# Sequence edits to a nanobody against a DUF5071 domain-containing protein

The target is a DUF5071 domain-containing protein from Planctomycetia. Residues of both proteins are numbered sequentially along the chains shown.

Target sequence: MTIDDDLIIRSKFDCEKVDRLIQRGYPAVAAHIPNMFQWLQDMNWPVAKKLAPFLLSIGEPICPEIRRVFDGDDPIWKYWVIVVLLTQLPPELVQPFRPDLERLATSPTPAEQAELLDEAAADLLDQLDSAPN

Starting nanobody, the first incumbent: QVQLVESGGGLVQAGGSLRLSCTASGRNFVVESMAWFRQAPGKEREFLATVLFYKGKTYYMDSVKGRFTISRDKGKNTVYLQMDSLKPEDTAVYYCTAATYFDDDVEYWGQGTQVTVSS

Nothing here was measured in a laboratory: the structures are computed models, and each effect is called from a structure prediction model's own scoring of the interface.

## 1. Asn28Trp, Tyr54Arg and Glu107Pro

This step edits all three binding loops of the nanobody. In CDR1, Asn28 has only marginal contact with target Gln88. In CDR2, Tyr54 lies against target Tyr79 and Trp80. Glu107, in CDR3, has no lasting contact with the target.

Together, the edits are predicted to be advantageous, and all three are carried forward. Trp28 now packs against target Leu56 and Ser57. Arg54 keeps its contact with Tyr79, adds a hydrogen bond to it, and forms both a salt bridge and a backbone-directed hydrogen bond with Glu115. Pro107 still touches nothing steadily. There are costs: binder Lys55 gives up its own salt bridge with Glu115, and Lys74 its hydrogen bond to Tyr79. Arginine's positive charge plausibly suits acidic Glu115, but the three edits cannot be ranked against one another.

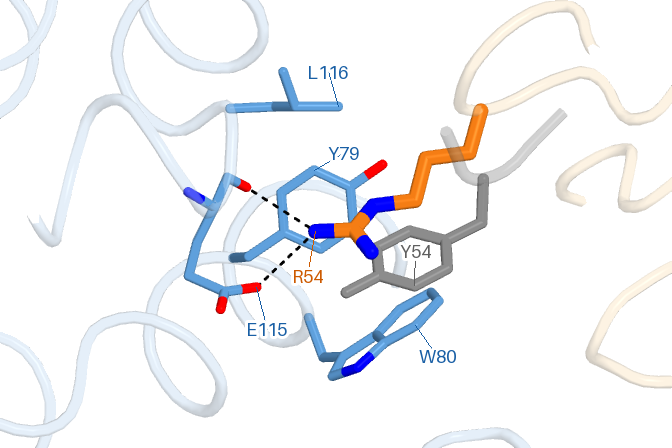
Close-up of Tyr54Arg near target residues Tyr79, Trp80, Glu115 and Leu116, with the old side chain gray, the new one orange and the target's residues blue. Dashes in these pictures mark polar contacts in a single prediction; the text goes by what most predictions agree on, which may be fewer bonds.

## 2. Asp104Asn

Residue 104 sits in CDR3. The incumbent's Asp104 makes no steady contact with the target, although lysines lie nearby. The edit replaces its charged carboxylate with a neutral amide of similar size.

Predicted affinity rises, and Asn104 joins the incumbent. The new side chain rests against target Lys49. Because an acid would be expected to attract a lysine, charge alone does not account for the gain; perhaps a neutral polar group settles more easily into this close contact. As the only edit in the step, it can be credited with the change.

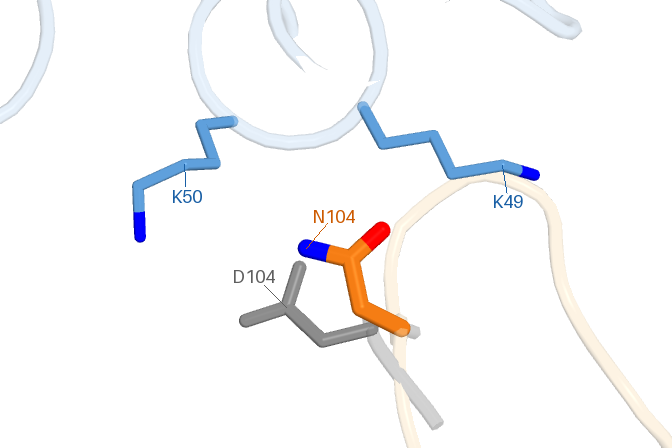
Close-up of Asp104Asn beside target residues Lys49 and Lys50.

## 3. Thr100Ser and Phe102Leu

Both edits fall in CDR3. Thr100 brushes target Lys49. Phe102 is far more engaged, lying among target Met43, Ala52, Pro53, Leu56 and Val84. Each replacement is smaller than the residue it displaces.

The pair is predicted to be advantageous and becomes part of the incumbent. Leu102 retains packing only on Ala52 and Pro53, while Ser100 touches Lys49 as lightly as threonine did. Elsewhere, the backbone of Trp28 gains a hydrogen bond to target Gln88, and Val30 packs on that same residue. A smaller hydrophobic side chain at 102 may leave more room for CDR1 to settle, though neither edit is tested alone.

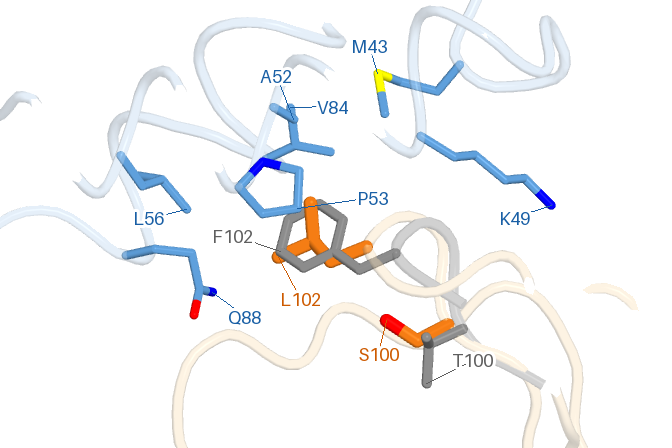
Close-up of Phe102Leu and Thr100Ser near target residues Met43, Lys49, Ala52, Pro53, Leu56, Val84 and Gln88.

## 4. Lys55Phe, Ala99Lys and Tyr101Phe

In CDR2, Lys55 now only grazes target Leu116. The other two edits are in CDR3, where Ala99 has no steady target contact and Tyr101 packs against target Met43 and Trp80.

Predicted affinity rises again, and the incumbent takes on all three edits. Phe55 packs on Leu116, Phe101 holds the same two contacts as tyrosine, and Lys99 remains without a steady partner. The clearest change is at 55, where an aromatic, hydrophobic side chain is a more natural neighbor for leucine than a charged lysine. That is an inference from the contacts, not proof that Phe55 drives the gain.

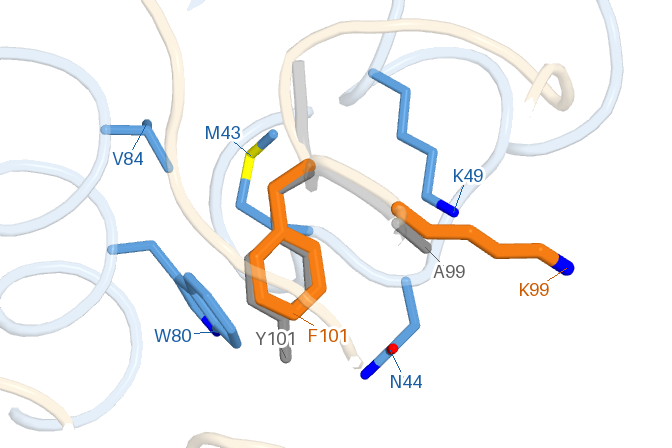
Close-up of Tyr101Phe and Ala99Lys near target residues Met43, Asn44, Lys49, Trp80 and Val84.

## 5. Phe29Tyr

Phe29, in CDR1, meets the target through its backbone, which hydrogen-bonds to Gln88. No steady target contact is seen for its side chain. Tyrosine keeps the aromatic ring and adds a hydroxyl.

The edit is predicted to be severely damaging, and the incumbent keeps Phe29. The model gives no dependable placement for the variant, so its contacts cannot be read. Since the hydroxyl is the only chemical difference, this position presumably accommodates the extra polar group poorly, but the structure does not show how.

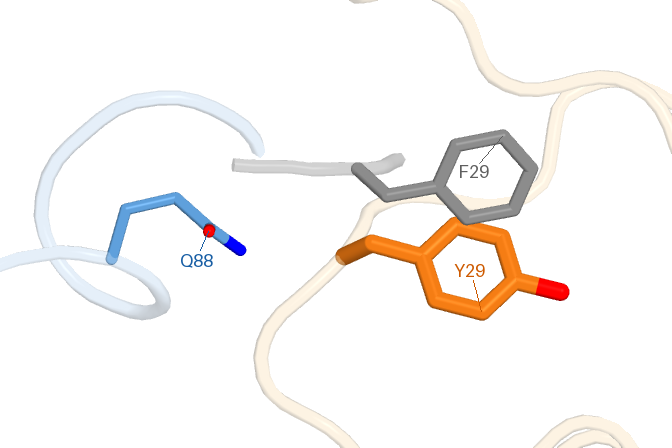
Close-up of Phe29Tyr near target residue Gln88.

## 6. Trp28Thr and Phe101Trp

One edit shrinks a side chain and the other enlarges one. In CDR1, Trp28 packs on target Pro53, Leu56 and Ser57, and its backbone hydrogen-bonds to Gln88. In CDR3, Phe101 packs on target Met43 and Trp80.

Predicted affinity falls, so neither edit is kept. Trp101 actually broadens its packing to include Asn44 and Lys49, and Leu102 gains contact with Leu56. Thr28, however, retains only the backbone hydrogen bond, and Phe29 loses its own to Gln88. Losing tryptophan's broad hydrophobic surface is a plausible cause, but this pairing leaves the effect of Trp101 unresolved.

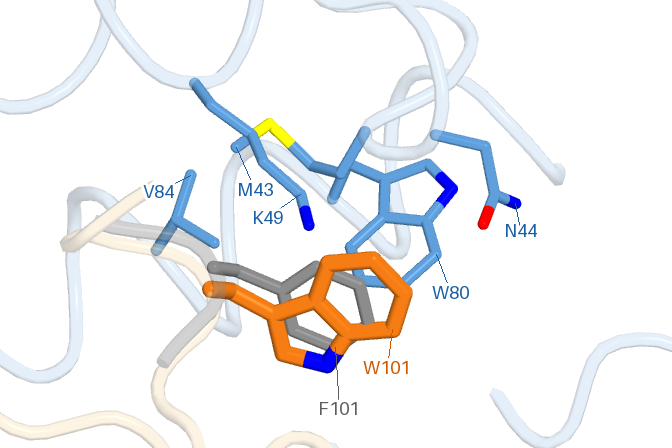
Close-up of Phe101Trp near target residues Met43, Asn44, Lys49, Trp80 and Val84.

## 7. Phe55Leu and Phe101Met

Here two aromatic residues give way to aliphatic or flexible ones. Phe55 in CDR2 packs on target Leu116, and Phe101 in CDR3 on target Met43 and Trp80.

The combination is predicted to be damaging and is set aside. Leu55 makes only slight contact with Leu116, although Arg54 now packs there. Met101 keeps Trp80 but loses Met43, and Leu102 no longer packs on Ala52. Both replacements lack an aromatic ring, which may explain the thinner contact; which of them matters more is unknown.

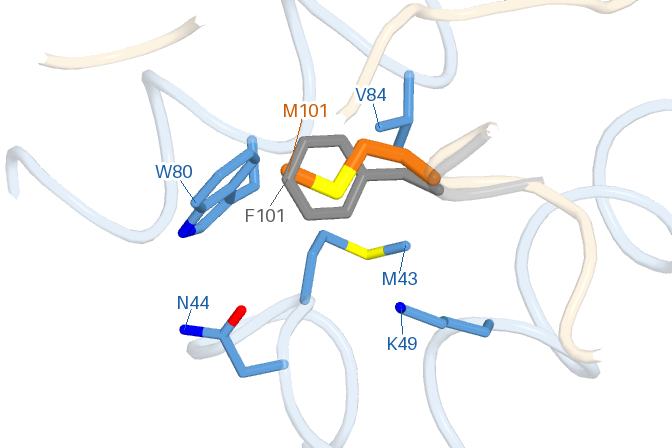
Close-up of Phe101Met near target residues Met43, Asn44, Lys49, Trp80 and Val84.

## 8. Phe29Thr, Arg54Asn and Asn104Phe

This step touches all three loops. The backbone of Phe29 hydrogen-bonds to target Gln88. Arg54 packs on target Tyr79 and Trp80 while pairing with Glu115 through a salt bridge and a hydrogen bond to its backbone. Asn104 packs on target Lys49.

Predicted affinity falls sharply, and the incumbent stands. No reliable pose emerges for the variant, so no new contacts can be described. Asparagine carries no charge with which to replace arginine's salt bridge, a likely contributor, but the three edits cannot be separated.

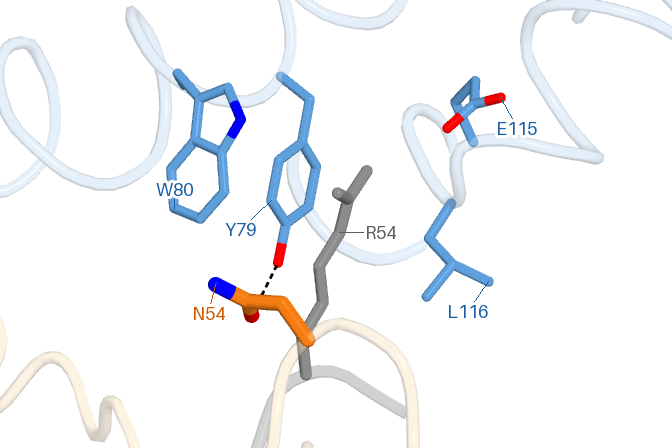
Close-up of Arg54Asn near target residues Tyr79, Trp80, Glu115 and Leu116.

## 9. Trp28Gly, Glu32Arg and Arg54Tyr

Two of these edits are in CDR1: Trp28, which packs on target Pro53, Leu56 and Ser57, and Glu32, which forms a salt bridge with target Lys49. The third, in CDR2, replaces the arginine that engages target Tyr79, Trp80 and Glu115.

The set is predicted to be strongly damaging, and none of it is retained. Again the model does not settle on a trustworthy arrangement. Glu32Arg reverses a charge opposite a lysine, so repulsion would be expected where there had been attraction. How much that adds to the loss of Trp28 and Arg54 cannot be told.

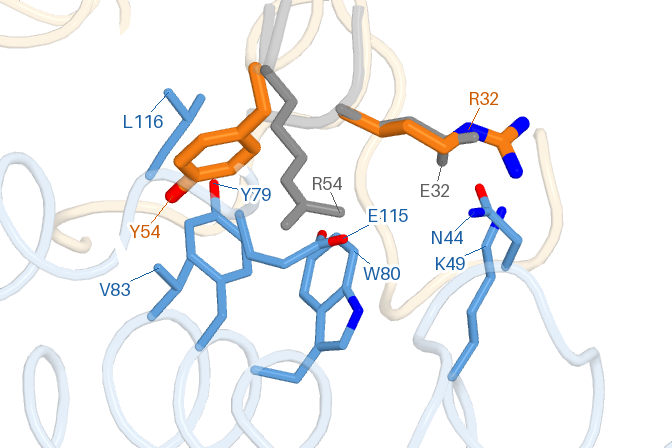
Arg54Tyr and Glu32Arg, with the variant laid onto the earlier design's pose, near target residues Asn44, Lys49, Tyr79, Trp80, Val83, Glu115 and Leu116.

## 10. Trp28Thr

The CDR1 edit from step 6 returns, now by itself. Trp28 still packs on target Pro53, Leu56 and Ser57, with its backbone hydrogen-bonded to Gln88.

On its own, the edit is predicted to be damaging, and Trp28 stays. Thr28 scarcely reaches Gln88. The backbone hydrogen bond of Phe29 disappears, as does Leu102's packing on Ala52; a new salt bridge between binder Asp105 and target Lys49 does not make up the difference. Threonine is probably too small to replace the hydrophobic contact that tryptophan provides.

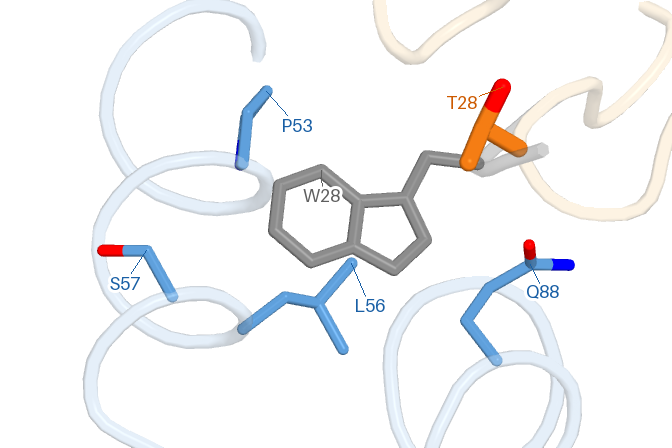
Close-up of Trp28Thr near target residues Pro53, Leu56, Ser57 and Gln88.

## 11. Trp28Gly, Phe29Leu and Arg54Tyr

Neighboring CDR1 residues change together with CDR2 residue 54. Trp28 supplies packing on target Pro53, Leu56 and Ser57, the backbones of both Trp28 and Phe29 hydrogen-bond to Gln88, and Arg54 engages target Tyr79, Trp80 and Glu115.

Predicted affinity drops by a large margin, leaving the incumbent unchanged. Gly28 preserves only the backbone hydrogen bond, and Leu29 barely meets Gln88. Tyr54 still packs on Tyr79 and Trp80 and hydrogen-bonds to Glu115, but being neutral it cannot form the salt bridge. Phe55 also loses Leu116. The missing charge and the missing indole both fit the decline, without a way to apportion it.

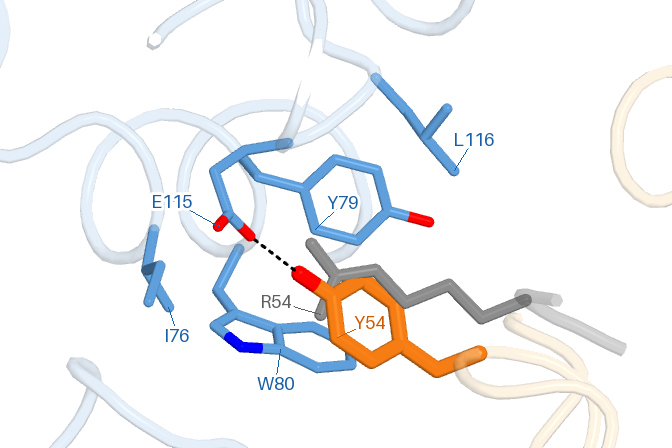
Close-up of Arg54Tyr near target residues Ile76, Tyr79, Trp80, Glu115 and Leu116.

## 12. Arg27His, Phe29Tyr and Phe101Leu

Arg27, in CDR1, only skims target Gln88. Phe29 reaches that residue through its backbone, and Phe101 in CDR3 packs on target Met43 and Trp80.

The trio is predicted to be highly damaging and is not adopted. On paper, several contacts improve: Tyr29 packs on Leu56, Val84 and Gln88 and hydrogen-bonds to the backbone of Val84, while Leu101 keeps its packing and adds a backbone hydrogen bond to Lys49. Yet Trp28 loses its contacts with Leu56, Ser57 and Gln88. Tyr29 may be occupying space that Trp28 had used, so added contacts in one place need not mean a better interface.

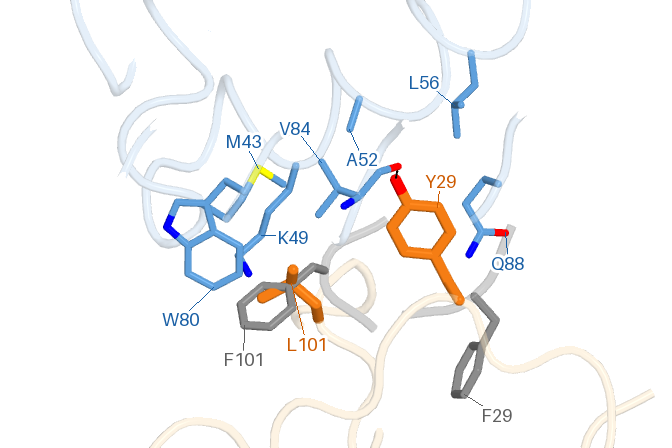
Close-up of Phe101Leu and Phe29Tyr near target residues Met43, Lys49, Ala52, Leu56, Trp80, Val84 and Gln88.

## 13. Phe29Ile, Phe55Asp and Phe101Ile

Three phenylalanines are replaced, one in each binding loop. The backbone of Phe29 bonds to target Gln88, Phe55 packs on target Leu116, and Phe101 packs on target Met43 and Trp80.

Predicted affinity falls heavily, and all three phenylalanines remain in the incumbent. Ile29 and Ile101 hold their predecessors' contacts, and Ile101 even gains a backbone hydrogen bond to Lys49. Asp55 barely touches Leu116, a poor match for a charged side chain. Glu32 also loses its salt bridge with Lys49, and Arg54 its packing on Trp80. The contacts do not reveal which edit sets off these wider losses.

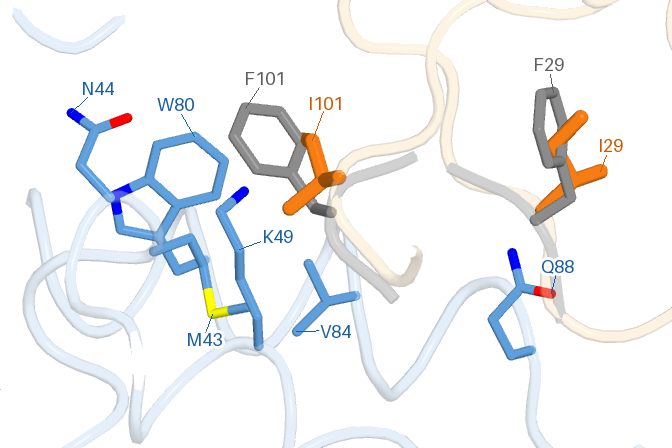
Close-up of Phe101Ile and Phe29Ile near target residues Met43, Asn44, Lys49, Trp80, Val84 and Gln88.

## 14. Val30Leu, Arg54Gln and Phe101Leu

Val30, in CDR1, packs on target Val83, Val84 and Gln88. Arg54 engages target Tyr79, Trp80 and Glu115 from CDR2, and Phe101 packs on target Met43 and Trp80 from CDR3.

This combination is predicted to be very damaging, and the incumbent is kept. The variant's pose is too uncertain to interpret. Glutamine is polar but uncharged, so it cannot restore the salt bridge with Glu115. That is a reasonable partial explanation; the effects of Leu30 and Leu101 remain hidden within the bundle.

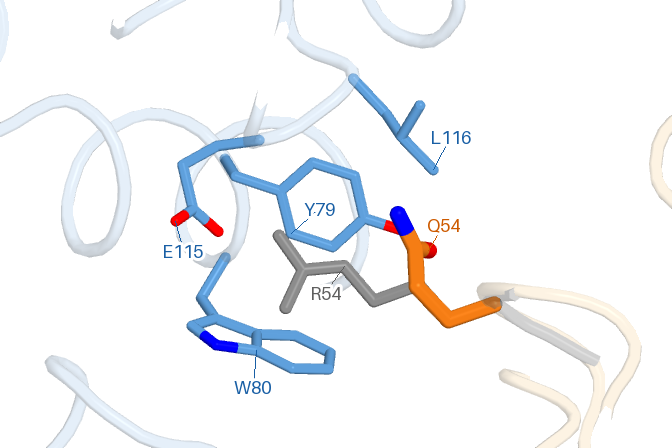
Arg54Gln, with the variant laid onto the earlier design's pose, near target residues Tyr79, Trp80, Glu115 and Leu116.

## 15. Asn104His

The last step returns to CDR3 residue 104, where Asn104 packs on target Lys49. Histidine is larger and brings an aromatic ring.

The edit is predicted to be tolerated, with essentially no change in affinity, so the incumbent keeps asparagine. His104 spreads its packing over Pro46, Lys49 and Lys50. The additional contact brings no predicted benefit, and the model does not show why.

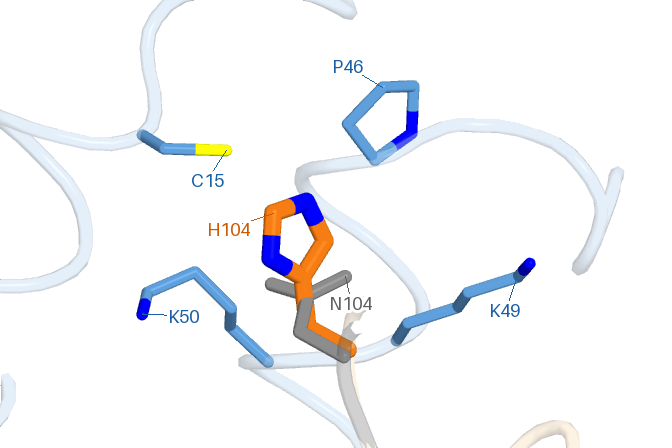
Close-up of Asn104His near target residues Cys15, Pro46, Lys49 and Lys50.

## The final design

The overall best is the incumbent established in step 4, predicted to be far better than the starting nanobody.

Final nanobody: QVQLVESGGGLVQAGGSLRLSCTASGRWFVVESMAWFRQAPGKEREFLATVLFRFGKTYYMDSVKGRFTISRDKGKNTVYLQMDSLKPEDTAVYYCTAKSFLDNDVPYWGQGTQVTVSS

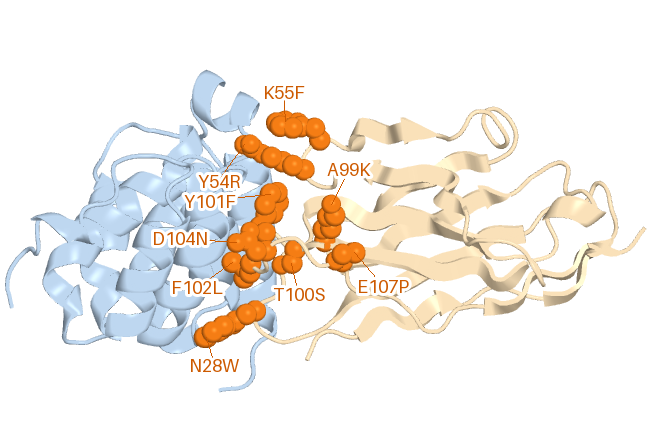
The whole final complex, with the target pale blue, the binder pale orange and the side chains that differ from the start shown as orange spheres.

## What this target wants from a binder

The predictions favor a hydrophobic core flanked by matched charges. At binder position 28, they favor a large aromatic: Trp28 covers target Pro53, Leu56 and Ser57, and threonine alone is predicted to be damaging. Position 29 favors phenylalanine. Tyrosine alone is strongly damaging in the model, and threonine, leucine and isoleucine appear only in failing combinations. Val30 and Leu102 complete the hydrophobic contact around target Ala52, Val83 and Val84.

Charge matters at the edges. Arg54 pairs with target Glu115 while packing on Tyr79 and Trp80; its neutral replacements all occur in strongly damaging bundles, so the need for arginine is likely but not isolated. Glu32 complements target Lys49, and Lys74 complements target Glu119. It seems wise to avoid reversing these charges, although only Glu32 is tested that way, and never alone.

Phe55 suits target Leu116, and Phe101 suits Met43 and Trp80. Alternatives at both positions come only in combinations, so those preferences are provisional. Position 104 is more permissive: asparagine is predicted to improve on aspartate, and histidine to match asparagine. Finally, a longer list of contacts is no guarantee of stronger predicted binding, as steps 12 and 15 show.